# Fitting a helical minibinder to a Chlamydiia DUF1795 protein

The surface covered by this binder ran from a helical stretch near the target's N-terminus, across strands bearing both greasy and polar side chains, to a loop displaying a proline and a glutamate. The target was a DUF1795 domain-containing protein from Chlamydiia, and the binder had 85 residues in three helices. All structures here were predicted, and the binding outcomes were computed from them rather than measured.

Target: MKIVKIVAIAMTSCTLALTMNACKSESKNEKAAPENASNDAVIKNGKVQYSFKADGRKWKVINDDTQEQMKMTQYILEDEQPETVTELFTVTELTDVNITPAEYFSQFITELQKRYTNAKVESKIISQQTNSLLGEWWINGTSPDNTQHEWIRIIKKGNDIAILRYSTMHADKLEQTRKTWESILNDAKLQ

Starting binder: MSEDKEKDFREKLEELRDAVREKTEKLDEDPNAPIDADKLLSLFFKVDFAFMFFEDELSDEEKKLYEDVVDEFEDLLERLRKRRQ

Here is the predicted structure of the unmutated complex.
């Protein structure tokens, strides 16, 4: 599988559809949401480990999918409905891939710009090591309320890569969000 | 792409379309109808995942179908969002 195709697959549900969500209605969760007492624990998802403890809010799985080389789990806030989702957390494990975190991030931004034809994707590397990269990207809308911002952590171990992505539409909370989610993402591990 | 995997994508896409249309008809009949959107979002994520996986191998007709279904789903979600306001 070519690197560009692997990166494109990992971009699944890149937030275009989520910006259109709005409604308050009773909803039926297809997967049991984690019980309140368990949401502070370290989550072991395949070889990837992470925790929502620093965020303090409860998250539920809305999608969990596995293909040959890819396992992807997507979370929304427990108290949000699909039509009002404003924040998305995505954990992807890629198996048997030969790409550095820097190459992955560069290709990710390239593919992302192809999909946002009417907006400029801006990006920044926050920190980088041989086998780990923390970055961010955003799209500035015509107003702060239309801004989308994401933090992305890419961890390489052997021939495996973990990609953890936190996306938000909340332009007014970016300072607090940065503090919280850079901490969560930096504490994530690929075993 | 195998014919089985392409057939699976088409089936999931049509399932999403049919579910979106069913819910839209309910709203046309009763603007206050309760709508369970969790299943729709889950189906959408699965369709979107499959689309990204097979995008280069899809026909123009299949890409058009995907775009039309996504547009219908986005319209449904916008109607639901406006109702909450």
């Amino acid at each position: 599988m070519k690197i560009v195709k692997i990166v494109a697959i990992a971009m699944t549900s890149c937030t275009l559809a989520l910006t259109m969500n709005a409604c308050k209605s009773e909803s039926k969760n297809e997967k049991a949401a984690p019980e309140n007492a368990s949401n502070d624990a370290v989550i072991k998802n395949g070889k990837v480990q992470y925790s929502f403890k620093a965020d303090g809010r409860k998250w539920k799985v809305i999608n969990d999918d596995t293909q040959e080389q890819m396992k992807m789990t997507q979370y929304i806030l427990e108290d949000e409905q699909p039509e009002t989702v404003t924040e998305l957390f995505t954990v992807t494990e890629l198996t048997d891939v030969n790409i550095t975190p820097a190459e992955y991030f560069s290709q990710f931004i390239t593919e992302l710009q192809k999909r946002y034809t009417n907006a400029k994707v801006e990006s920044k590397i926050i920190s980088q090591q041989t086998n780990s990269l923390l970055g961010e990207w955003w799209i500035n809308g015509t107003s702060p309320d239309n801004t989308q911002h994401e933090w992305i952590r890419i961890i390489k171990k052997g021939n495996d890569i973990a990609i953890l992505r936190y996306s938000t539409m909340h332009a007014d909370k970016l300072e607090q969000t940065r503090k919280t989610w850079e901490s969560i993402l930096n504490d994530a591990k690929l075993q | 792409m195998s014919e089985d995997k392409e057939k699976d994508f088409r089936e999931k896409l049509e399932e999403l379309r049919d579910a979106v249309r069913e819910k839209t008809e309910k709203l046309d009949e009763d603007p206050n109808a309760p709508i369970d959107a969790d299943k729709l979002l889950s189906l959408f994520f699965k369709v979107d995942f499959a689309f990204m996986f097979f995008e280069d191998e899809l026909s123009d007709e299949e890409k058009k179908l995907y775009e039309d279904v996504v547009d219908e789903f986005e319209d449904l979600l916008e109607r639901l969002r406006k109702r909450r306001q």

Binder helix 2 lay across the strands, while helix 3 reached the target loop around Glu83. Each design added binder mutations to the running best, and only improvements were carried forward.

## Around the proline and glutamate loop

A37S/L80K changed a helix 2 alanine resting on target Pro82 and a helix 3 leucine against target Glu83. I'd call it a predicted loser for binding. The variant could not be placed reliably, leaving no contacts to explain the loss.

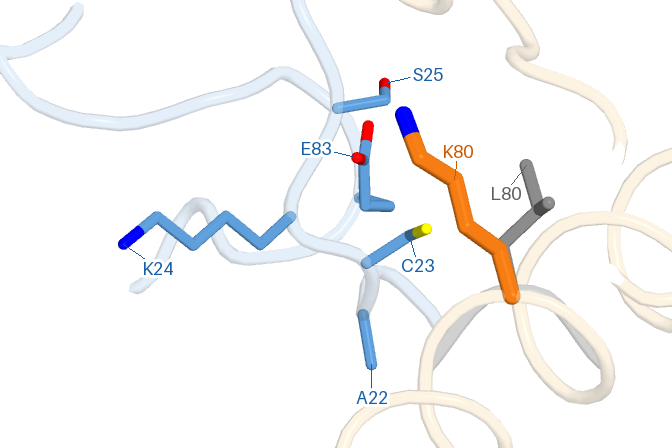
L80K overlaid on the earlier pose near target Lys24 and Glu83, with the old side chain gray, the new one orange and target residues blue. Only one of the repeated predictions is pictured each time, with dashes for its possible hydrogen bonds; the text follows the consensus of the predictions, so the two can differ.

D4K/A37S/F44Y/E57S combined the same mutation beside target Pro82 with three at positions lacking steady contacts. With these applied, predicted binding went up, and all four were kept. Binder Ser37 still met Pro82 and hydrogen-bonded to target Glu83, while binder Tyr44 grazed target Thr15. The pose shifted, bringing binder Asp38 against target Ile62. The serine's hydroxyl may have helped, but its effect was not isolated.

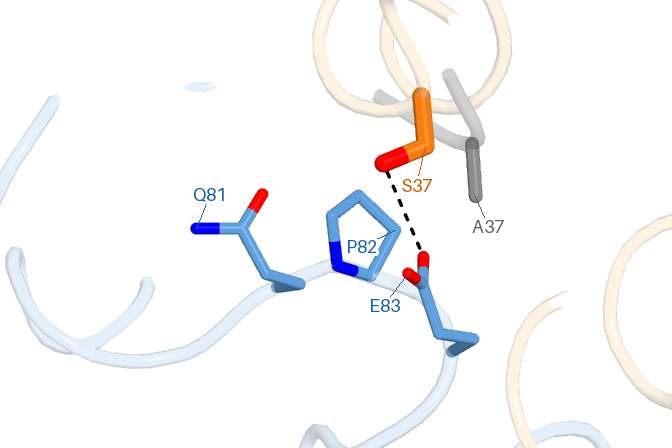
A37S beside target Gln81, Pro82 and Glu83.

L41M/R81K replaced a leucine lying on target Ile62 and Pro82 and an arginine against target Asn21 and Glu83. Afterward, the modelled binder held on more loosely than the running best. Methionine kept the leucine's partners, and lysine hydrogen-bonded to the target backbone at Asn21 and Cys23, so the contacts offered no obvious explanation.

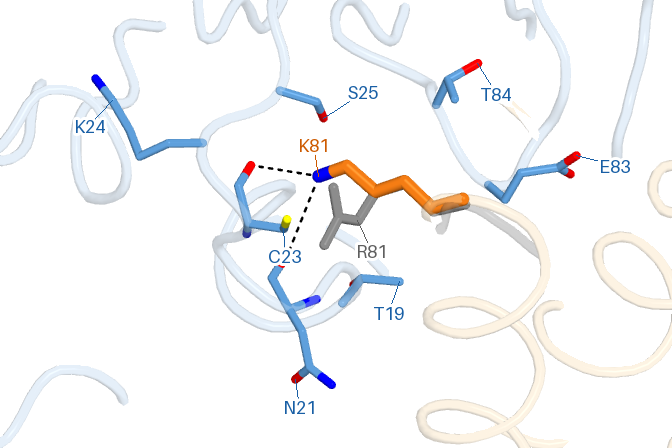
R81K near target Asn21, Cys23 and Glu83.

S37T/E74A altered the serine at target Pro82 and Glu83, plus a helix 3 glutamate with no regular partner. I'd count this as a loss for predicted binding. No dependable pose emerged. Threonine's extra methyl might have crowded the loop, though either mutation could be responsible.

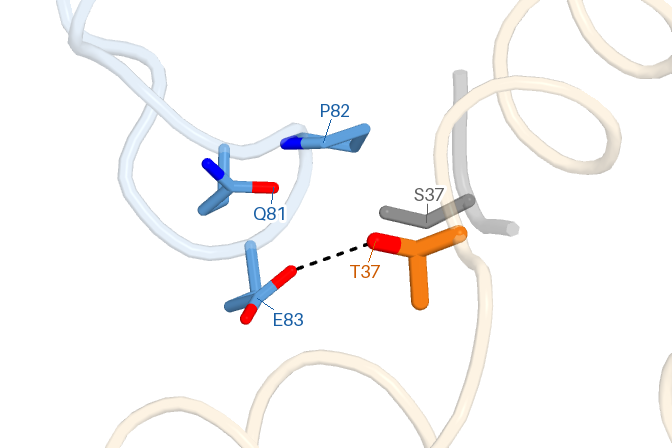
S37T beside target Gln81, Pro82 and Glu83.

## Across the strands and their edges

D38G/F45W/R81M/Q85K changed an aspartate salt-bridged to target Lys60, a phenylalanine on target Ile62, Asn63 and Gln74, the arginine near target Asn21, and the free terminal glutamine. Predicted binding fell sharply, and the binder's placement became uncertain. Glycine removes the charge and tends to weaken helices, while tryptophan needs extra room; either could have contributed.

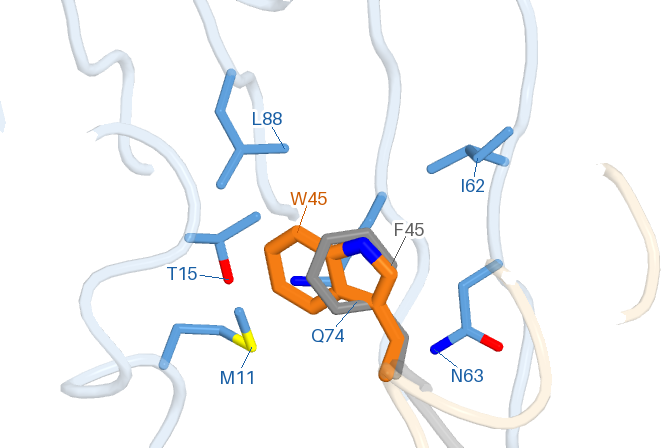
F45W overlaid on the earlier pose near target Ile62, Asn63, Gln74 and Leu88.

D48A/R84H replaced an aspartate brushing target Met11 and Ser13 and an arginine salt-bridged to target Glu83. The binder was predicted to hold on about as tightly as the running best, which stayed unchanged. Histidine hydrogen-bonded to Glu83 and leaned on target Thr84, perhaps compensating for the salt bridge. Binder Lys46 lost its hydrogen bond to target Asn63.

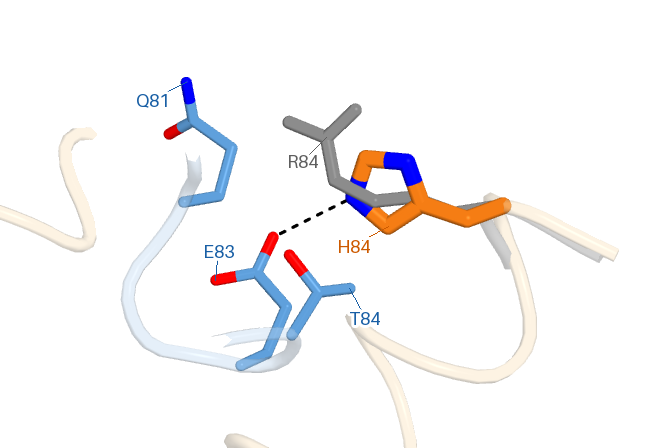
R84H near target Gln81, Glu83 and Thr84, with the old binder overlaid on the new pose.

D38S/M52Q swapped out the aspartate paired with target Lys60 and a methionine resting on target Met11. I'd call the pair a predicted loser. Serine only skimmed target Ile62, Gln81 and Pro82. Glutamine met target Ile9 and hydrogen-bonded to target Arg115, and binder Asp48 reached target Thr12, but the missing salt bridge may have outweighed those gains.

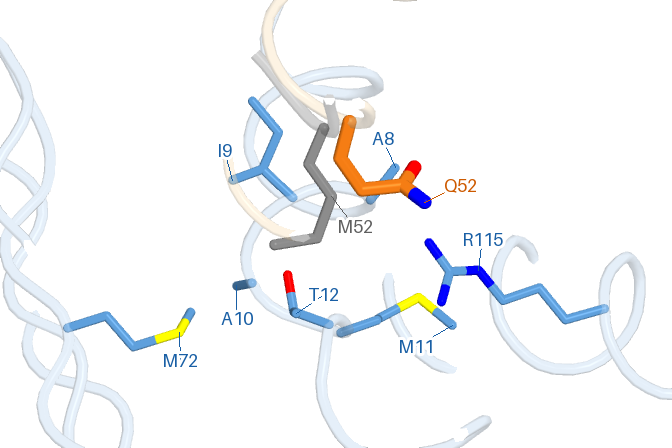
M52Q near target Ile9, Met11 and Arg115.

## Beside the target's N-terminal helix

K23Y/F53V changed a helix 1 lysine with no steady contact and a helix 2 phenylalanine that just reached target Gln67. Predicted binding rose greatly, making this the running best. Valine settled against target Ile9, and its backbone hydrogen-bonded to target Lys5, although binder Lys46 lost a bond to the backbone of target Asp64. Tyrosine found no partner, so a better fit for the compact valine seems plausible, but neither mutation was tested alone.

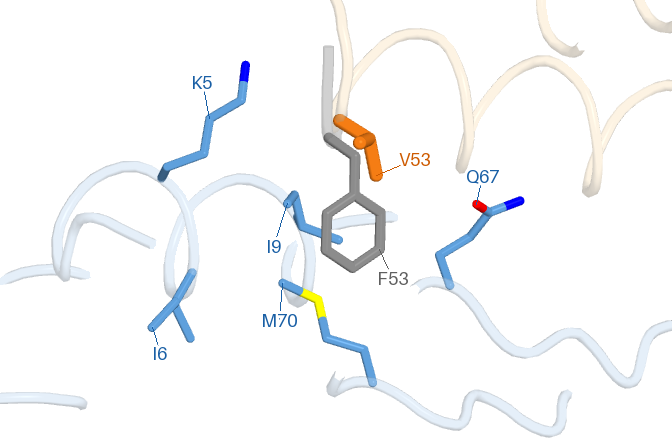
F53V among target Lys5, Ile9, Gln67 and Met70.

K5R/D8V altered helix 1, where the lysine grazed target Glu68 and the aspartate had no lasting contact. The modelled binder held on more tightly than the running best, and both mutations stayed. Binder Arg5 formed a salt bridge with Glu68 despite sitting near the target's own positive Lys5, and valine brushed target Gln67. Arginine's longer reach may have contributed.

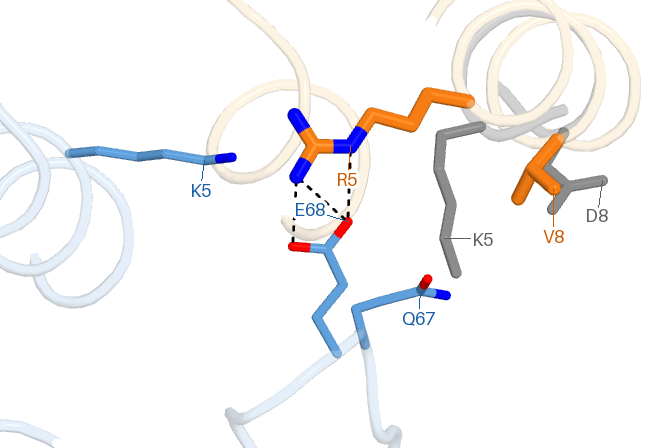
K5R/D8V near target Lys5, Gln67 and Glu68.

## Along binder helices 2 and 3

D38S/L41M changed the aspartate bridging to target Lys60 and the leucine nestled among target Ile62, Ile76 and Pro82. I'd call it a heavy loser for predicted binding. The pose moved, and both new side chains reached only Pro82. Binder Ser37 lost that proline, and binder Phe45 lost target Leu88. Each mutation had appeared in an earlier losing pair, suggesting that the original residues helped seat helix 2.

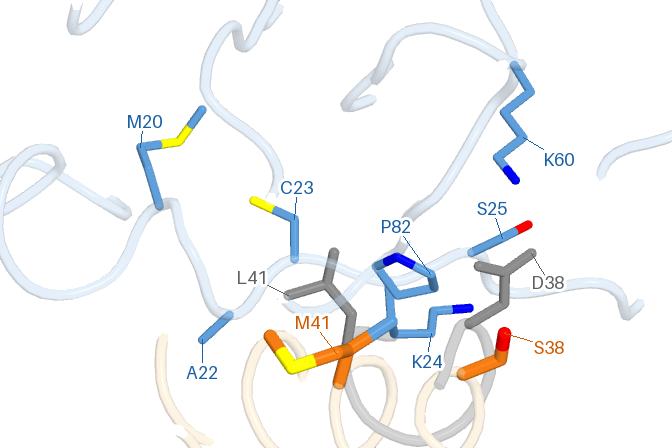
D38S/L41M with target Met20, Lys60 and Pro82.

V47A/D48A trimmed a valine without a steady partner and an aspartate lying against target Thr12. Predicted binding stayed flat, so neither was kept. The alanines made no lasting contacts, while binder Lys46 regained its bond to target Asp64 and binder Val53 met target Glu68. The aspartate again looked dispensable.

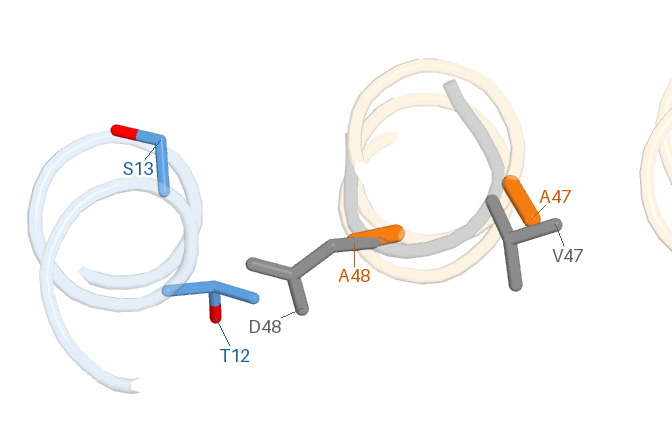
V47A/D48A beside target Thr12 and Ser13.

E74T/L80K replaced a glutamate now touching target Thr19 and the leucine on target Glu83. The binder's predicted grip was looser than that of the running best. Threonine lost the contact, while lysine added a salt bridge to Glu83. An exposed charge pair may repay little of the cost of shedding water, though the threonine could also explain the decline.

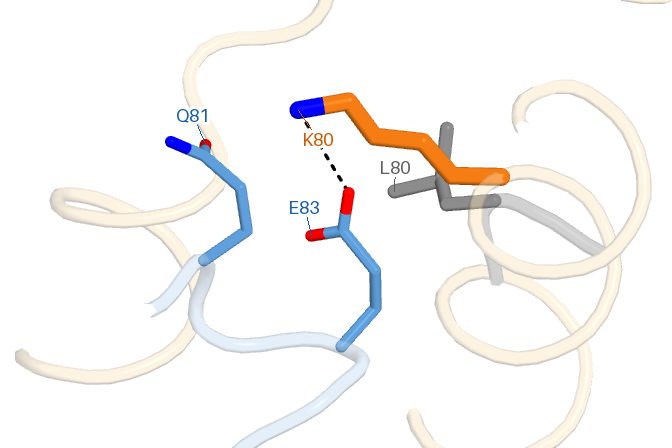
L80K near target Gln81 and Glu83.

L41A/D56P changed the leucine on target Ile62, Ile76 and Pro82 and an aspartate skimming target Lys5. I'd rate this a large predicted loss. There was no trustworthy pose. Alanine probably left a hydrophobic gap, and proline, lacking a backbone amide hydrogen, may have disrupted helix 2.

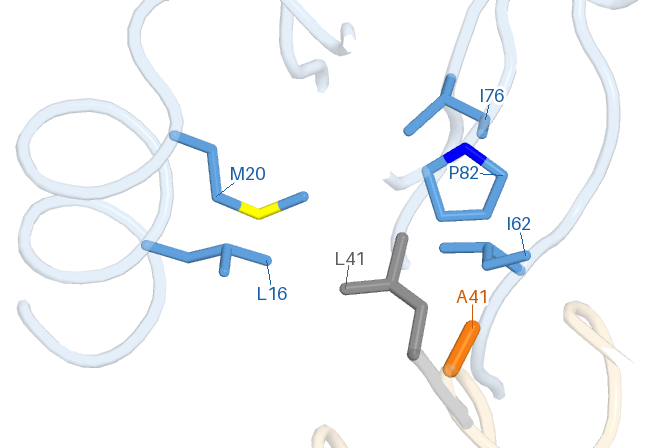
L41A overlaid on the earlier pose among target Ile62, Ile76 and Pro82.

K12E/D48I altered a helix 1 lysine lightly touching target Asp65 and Gln67, and the aspartate on target Thr12. Predicted binding dropped steeply, with no reliable placement. Because alanine had been tolerated at binder position 48, losing that charge was an unlikely cause. Isoleucine's branched bulk, or repulsion between the new glutamate and target Asp65, seemed likelier.

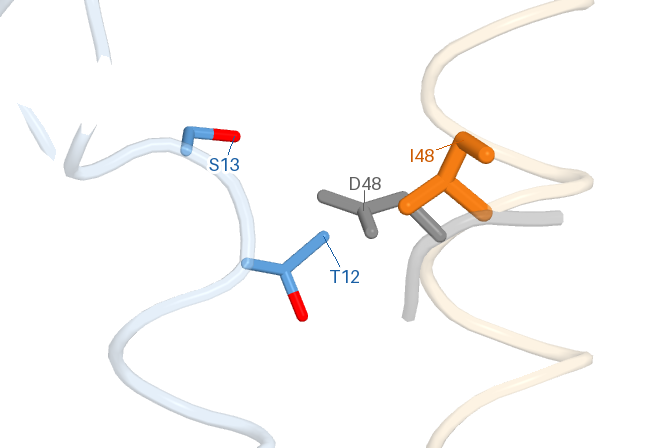
D48I beside target Thr12 and Ser13.

D38R/K46E reversed the charges of the aspartate paired with target Lys60 and the lysine hydrogen-bonded to target Asn63. The binder was predicted to hold on far more loosely than the running best. Its position was unresolved, but arginine would presumably repel Lys60, and glutamate would sit near the acidic target Asp64.

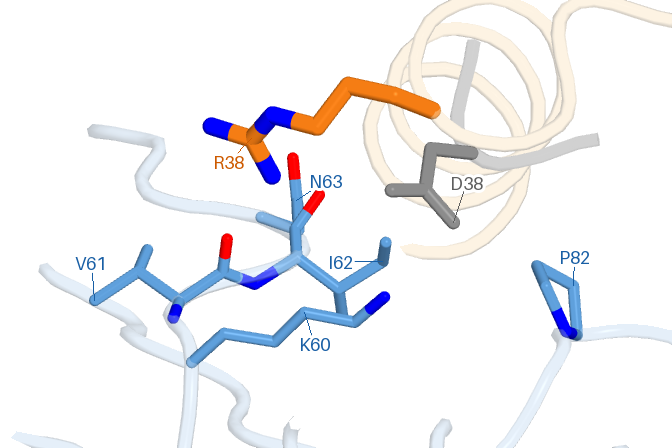
D38R overlaid on the earlier pose near target Lys60, Ile62 and Pro82.

M1L/L77M changed the binder's first residue, which had no steady contact, and a helix 3 leucine against target Met20 and Glu83. I'd call it a predicted winner, and both mutations were kept. The pose shifted, with binder Met77 lying on target Pro82 and Glu83 and binder Leu1 still free. Flexible methionine may have followed the loop more closely, though the pair was not separated.

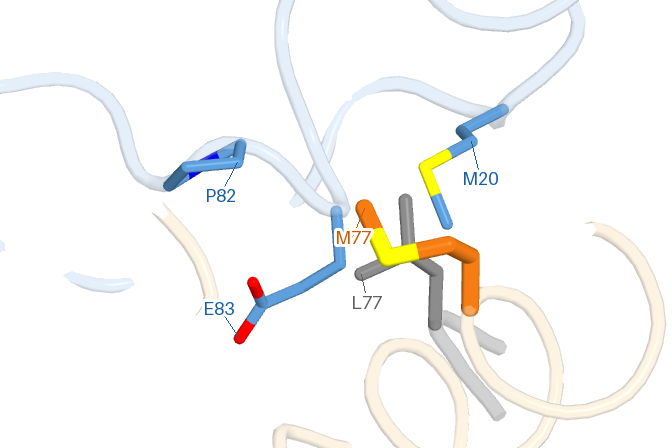
L77M near target Met20, Pro82 and Glu83.

## The whole interface

That design was the overall best, with far better predicted binding than the start and a confidently modelled interface. It carried M1L/D4K/K5R/D8V/K23Y/A37S/F44Y/F53V/E57S/L77M.

Final binder: LSEKREKVFREKLEELRDAVREYTEKLDEDPNAPIDSDKLLSLYFKVDFAFMVFEDSLSDEEKKLYEDVVDEFEDLMERLRKRRQ

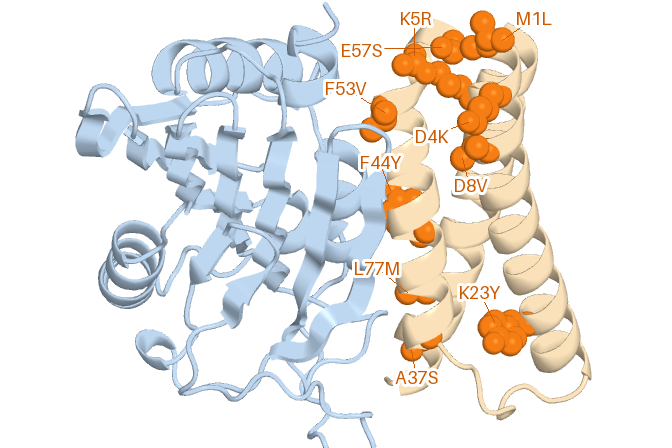
The final complex, with the target pale blue, the binder pale orange and side chains that differ from the start as orange spheres.

The predictions favored a hydrophobic stripe along binder helix 2: Leu41 on target Ile62, Ile76 and Pro82, Phe45 across the strands, the never-varied Phe49 on target Ile9, Met70 and Met72, and a compact Val53. Complementary charges flanked it, with binder Asp38, Arg5 and Lys12 facing target Lys60, Glu68 and Asp65, respectively. At the target's Pro82 and Glu83 loop, the favored binder offered a small, polar Ser37, nonpolar Met77 and Leu80, and a hydrogen-bonding arginine or histidine at position 84.

Since mutations always came in groups, lessons about single positions remain inferences. The predictions most consistently disfavored replacing binder Asp38 or Leu41. They also went against designs with lysine at 80, glutamate at 12 or 46, or glycine or proline in helix 2. Binder position 48 tolerated alanine, whereas the design with isoleucine there fared poorly.